Interviewer: What surface does this minibinder cover on mitochondrial ATP synthase subunit s from Bdelloidea?

The target is: MELAKYYLEQVRYDRKRAREIGPDRACTEWLLRCGGSVRFKHWGSFISNYNTIPTGASGQFHIEEIRAVNACITSEGFAYLDGLSHLKKIHLEKCDQVADSSFARCNKVKETLESITLIDLTQISDNGLAYLAGLKNLKQIDLARLPNVKNREAVMKLLKNELPQCTIIYNDEHPPAFELKEK

The starting binder is: SDEIDLQMLELKAKAFRQIEEGNFDEEKIKKEYADLFKKRAEDSGESEEEVIEQFLENQRELKKMRQ

Here is the predicted structure of the unmutated complex.
Amino acid sequence: MELAKYYLEQVRYDRKRAREIGPDRACTEWLLRCGGSVRFKHWGSFISNYNTIPTGASGQFHIEEIRAVNACITSEGFAYLDGLSHLKKIHLEKCDQVADSSFARCNKVKETLESITLIDLTQISDNGLAYLAGLKNLKQIDLARLPNVKNREAVMKLLKNELPQCTIIYNDEHPPAFELKEK
Amino acid sequence: SDEIDLQMLELKAKAFRQIEEGNFDEEKIKKEYADLFKKRAEDSGESEEEVIEQFLENQRELKKMRQ
């Protein structure tokens, strides 16, 4: 078995699976198999262990927060955001395969997404950050250490103009997230 | 320059909204933003055609991804 083919199967969007088990469970499975974590609405803690995914019907649990630190997620996998109805926060840190098109796909959750944190993402450019301008419900954007962003001032001005009620912080001294552990 | 960079980012945000709404028109954008593409070409050293084609190709990729 070619490792690249197996890897691609783990990160790609499976539309049929998502329809069968619902968007919240499909997105949870994707994130956890790729090393990310989620917190459900009304829960106090993130889950990160694939074996701890709730066994009930998918309509009983709704993702409220996504936290991917050093996860092997890719831009294609952001298709799993489609259909999430309670997602409010996304934190992405040290995910080397996350590219600009990931943020184009965040439009699927524009009705609920309120906060996005982007730290140490090597592929993200000014163009990717421009896609955030369409997420009109954003209240908080935190950015740090994005080496492929070439004109920070232009990006900040665009986002402030398009999202005037959003708090936008671009500060490279943002502390690294602690790795999440199972509780 | 910073002003040209901002104007290009504003155009990209606008084009993305138009693609999401299903009303992106390549010819209308080329006509409306002809001066900006010219200024970008002067700033980058590329031809106007190269600047325009790179921009439009990026929008076509976003359009494909929309499905």

Designer: A mostly helical patch, from S101, A104 and R105 across Y131 to A154 and L158, with N151 on a loop. The binder's first and third helices lie against it. Residues numbered above 100 are the target's, the rest the binder's. Every structure and outcome here is computed, not measured.

Interviewer: What does E10→Q + R66→F do?

Designer: E10 rests on L158, and R66 only grazes K108. The variant ranks far better and becomes the template, the design that further mutations build on. Q10 keeps the L158 contact, F66 settles against K108, and E20 gains a salt bridge to K110. A ring may suit lysine's hydrocarbon stem better than another positive charge does, though either mutation could be responsible.

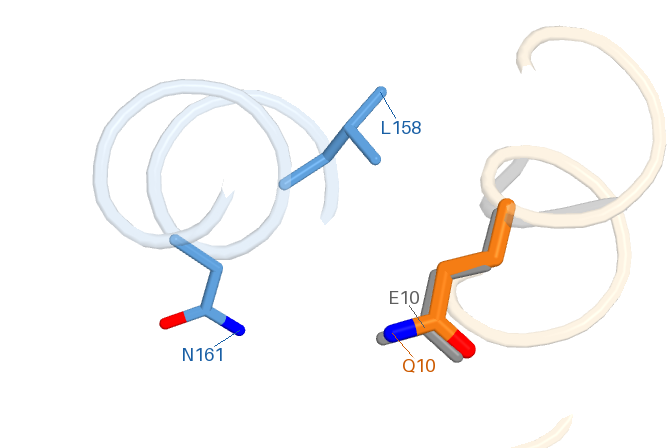
E10→Q beside L158 and N161, with the old side chain gray, the new one orange and target residues blue. Throughout, dashed lines are the polar contacts of just the one model drawn; some don't hold up in repeat predictions, and the text doesn't count them.

Interviewer: And D5→E + Q10→L?

Designer: D5 hydrogen-bonds to N151, while Q10 touches L158. This step ranks far lower. L10 still meets L158, but E5 loses the hydrogen bond, perhaps because its extra carbon overshoots N151.

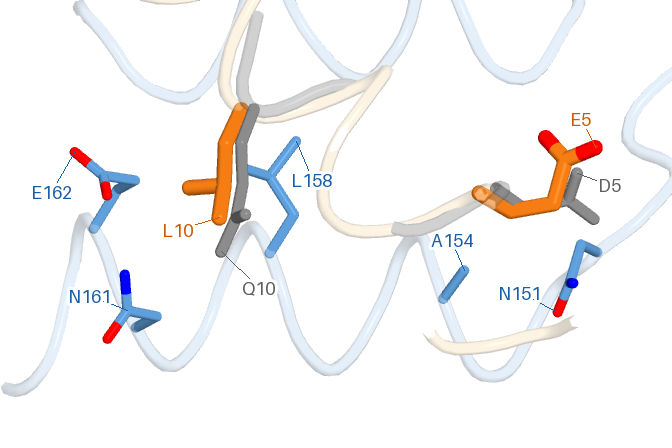
D5→E + Q10→L, with target residues N151, A154 and L158.

Interviewer: What about F16→W + R17→Q?

Designer: F16 lies on A104 and Y131, and R17 sits near the like-charged K136. The result is a far poorer predicted binder. W16 adds N107, and Q17 makes no lasting contact. Those contacts don't explain the drop, though tryptophan may be too bulky.

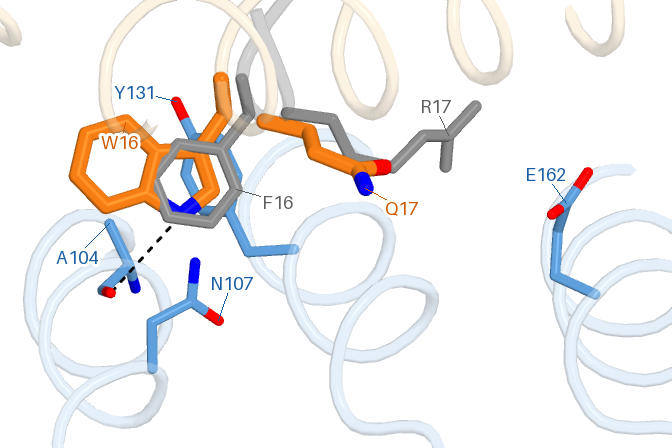
F16→W + R17→Q, with target residues A104, N107 and Y131.

Interviewer: How does D5→E + L9→I fare?

Designer: D5 bonds to N151, and L9 nestles among D126, A154 and V155. It ranks far worse, and the binder cannot be placed reliably. Glutamate at 5 is again a suspect, but isoleucine's branching near the backbone could also spoil the fit.

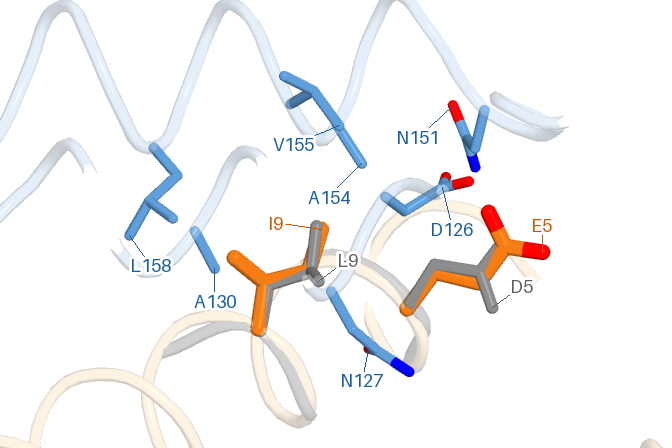
D5→E + L9→I laid onto the template's pose, near target residues D126, N151 and V155.

Interviewer: What happens with D2→T + F16→L?

Designer: D2 hydrogen-bonds to N151 but sits near the negative E153; F16 covers A104 and Y131. The pair ranks higher and becomes the template. T2 keeps the bond and adds E153 and A154, L16 retains both partners, and L9 gains A130. Relief of charge repulsion plausibly helps, although the smaller leucine may contribute.

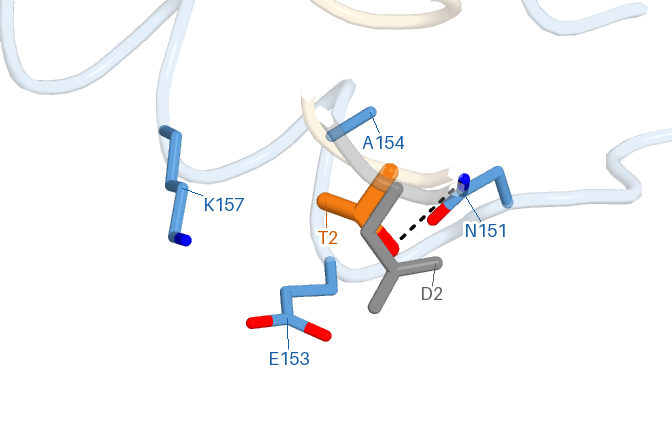
D2→T, with target residues N151, E153 and A154.

Interviewer: And L62→I + Q67→F?

Designer: L62 leans on Y131, while the terminal Q67 has no stable partner. This one ranks lower. I62 touches both A104 and Y131, and F67 finds nothing to hold, so the contacts leave the loss unexplained.

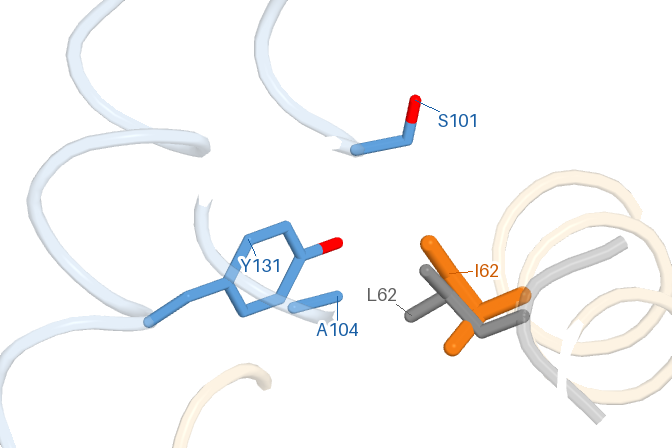
L62→I, with target residues S101, A104 and Y131.

Interviewer: What comes of S1→L + L62→R?

Designer: S1 just brushes N151, and L62 sits against Y131. The variant ranks far lower, with no dependable model of the complex. Arginine may put charge where a nonpolar contact is needed, but the mutation at position 1 could matter too.

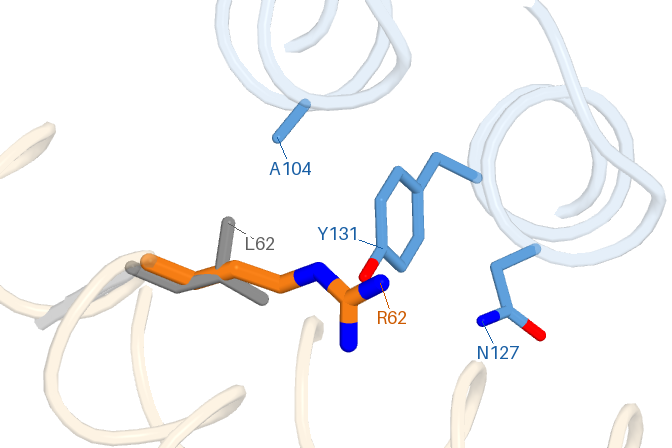
L62→R laid onto the template's pose, near target residues A104, N127 and Y131.

Interviewer: How about L16→D + M65→E?

Designer: L16 contacts A104 and Y131, and M65 spans S101, A104 and R105. It ranks about the same, so the template stays. D16 keeps only Y131, and K12 loses its hydrogen bond to N127, but E65 forms a salt bridge with R105. Gains and losses may cancel.

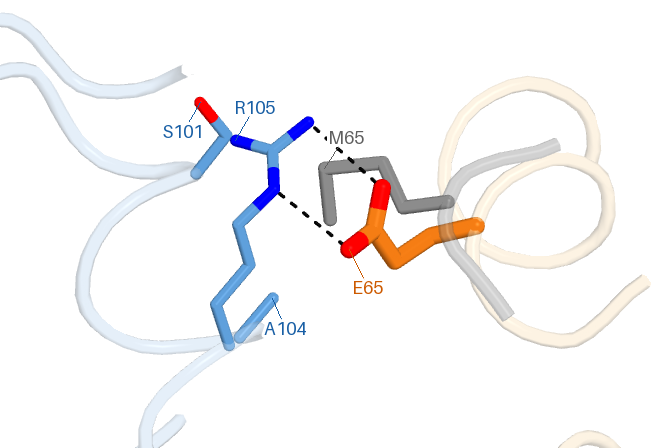
M65→E, with target residues S101, A104 and R105.

Interviewer: What does K12→G + L16→G do?

Designer: K12 hydrogen-bonds to N127, and L16 covers A104 and Y131. This is a far poorer predicted binder. Neither glycine holds the target, N58 loses its hydrogen bond to Y131, and F66 leaves K108. Removing the side chains probably costs packing and loosens the helix.

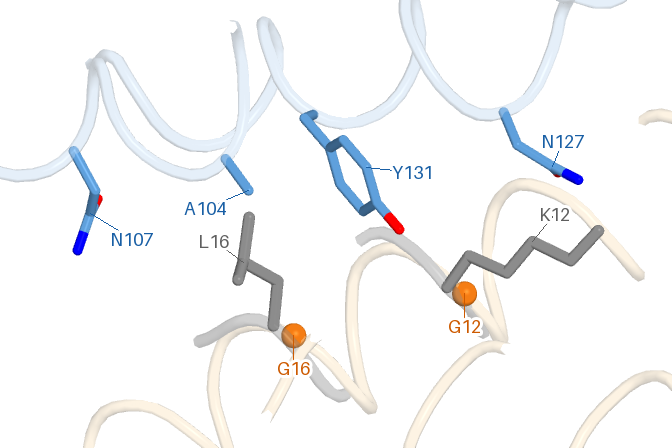
K12→G + L16→G, with target residues A104, N127 and Y131.

Interviewer: And K12→V + E20→L?

Designer: K12 has that bond to N127, and E20 its salt bridge to K110. The step ranks better and is carried forward as the template. V12 lies against N127 and Y131, L20 meets N107, and F66 gains R105. Nonpolar packing seems to outweigh the polar links given up, though neither mutation is seen alone.

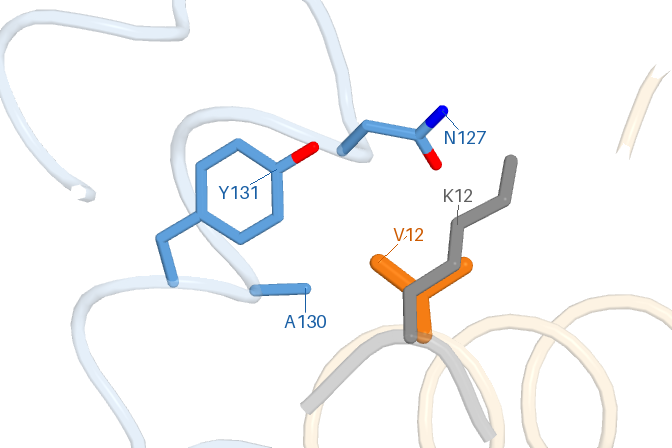
K12→V, with target residues N127, A130 and Y131.

Interviewer: Where does Q10→D + L16→G land?

Designer: Q10 rests on L158, and L16 on A104 and Y131. It ranks far worse. D10 keeps L158 but brings negative charge near E162, G16 scarcely reaches Y131, and N58 again loses its bond. Both repulsion and the missing side chain are plausible causes.

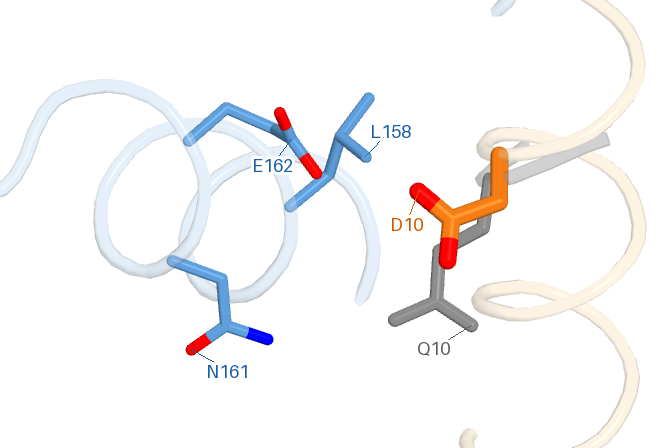
Q10→D, with target residues L158, N161 and E162.

Interviewer: What about T2→I + D5→N?

Designer: Both old residues hydrogen-bond to N151, and T2 also touches E153 and A154. The ranking is essentially unchanged, and the template stands. I2 trades its bond for contact with K157, while N5 keeps its own. Set beside the glutamate variants, this suggests length matters more than charge at position 5.

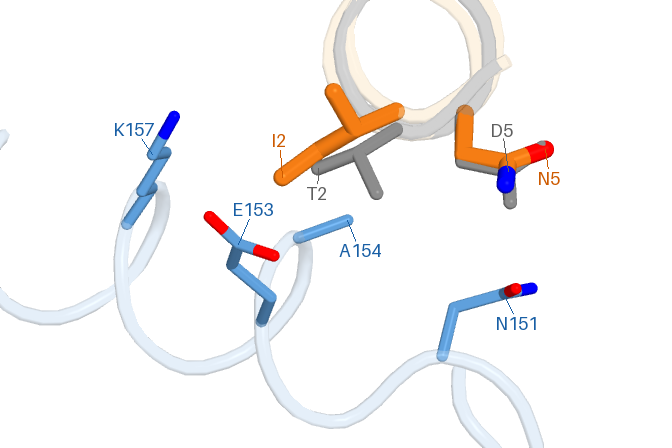
T2→I + D5→N, with target residues N151, E153 and K157.

Interviewer: How does L6→Y + L16→I fare?

Designer: L6 lies along K157 and L158, and L16 against A104 and Y131. It ranks about level and is not kept. Both replacements preserve those contacts, Y6 adds a hydrogen bond to N161, and E3 pairs with K157. Such polar links may gain little because water competes for them.

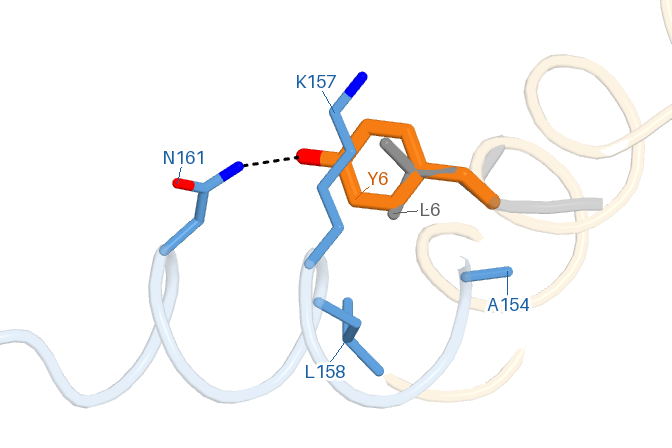
L6→Y, with target residues K157, L158 and N161.

Interviewer: And V12→F + L16→F?

Designer: V12 touches N127 and Y131, and L16 touches A104 and Y131. The variant is a poorer predicted binder. F16 adds N107, but F12 loses Y131, L9 loses A130 and F66 loses R105. Two rings a helical turn apart may crowd the interface.

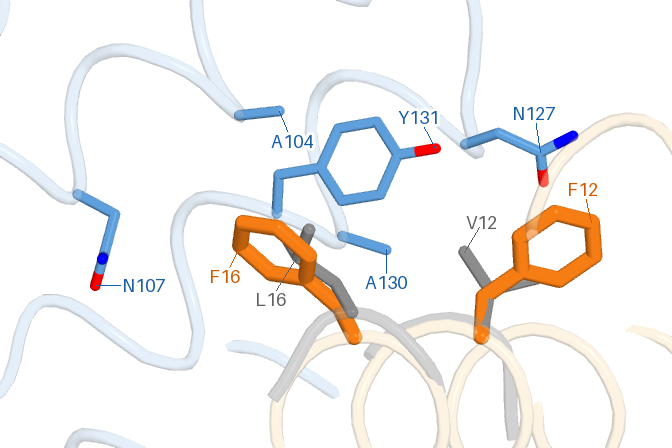
V12→F + L16→F, with target residues A104, N107, N127 and Y131.

Interviewer: What happens with N58→D + K63→I?

Designer: N58 hydrogen-bonds to Y131, while K63 has no consistent target contact. This ranks much the same, leaving the template in place. D58 merely grazes N127, and I63 remains unengaged, so that hydrogen bond appears dispensable.

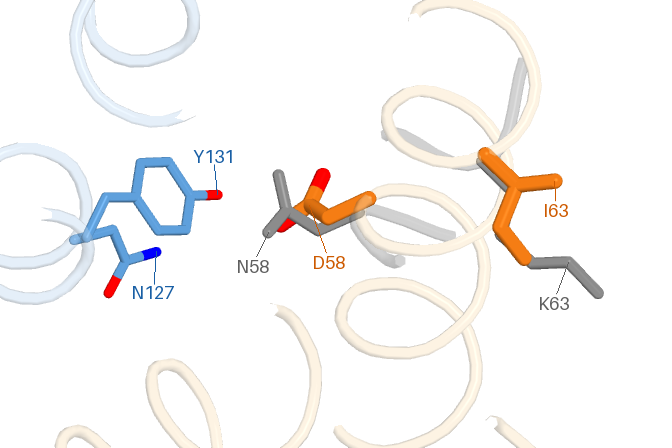
N58→D + K63→I, with target residues N127 and Y131.

Interviewer: Which design ranks highest overall?

Designer: The one carrying D2→T + E10→Q + K12→V + F16→L + E20→L + R66→F. It is a far better predicted binder than the start, with a confidently modelled interface.

Its sequence is: STEIDLQMLQLVAKALRQILEGNFDEEKIKKEYADLFKKRAEDSGESEEEVIEQFLENQRELKKMFQ

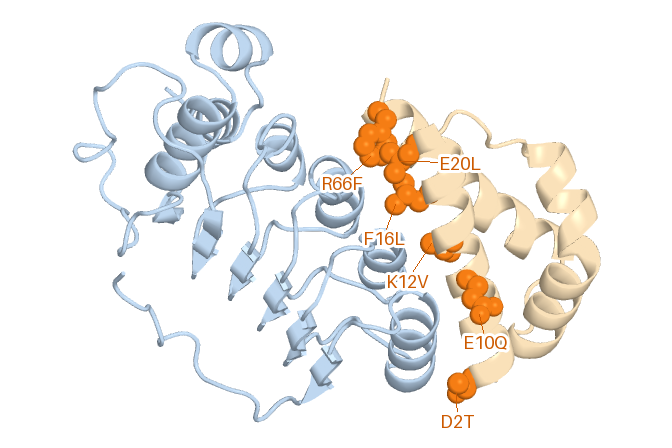
The final complex, with the target pale blue, the binder pale orange and the mutated side chains as orange spheres.

Interviewer: So what does this target want from a binder?

Designer: The predictions favor moderately sized nonpolar side chains along helix 1: L6 on K157 and L158, L9 among D126, A130, A154 and V155, V12 and L16 around Y131, and L20 on N107. They also favor a short hydrogen-bonding residue at 5 for N151, and uncharged residues at 2 and 10, near E153 and E162. From helix 3, L62 meets Y131, M65 meets S101 and R105, and the F66 ring covers A104, R105 and K108.

Since the mutations come in pairs, individual blame is uncertain. Still, the predictions argue against glutamate at 5, isoleucine at 9, aspartate at 10, glycine at 16, large rings at 12 and 16, and isoleucine or arginine at 62.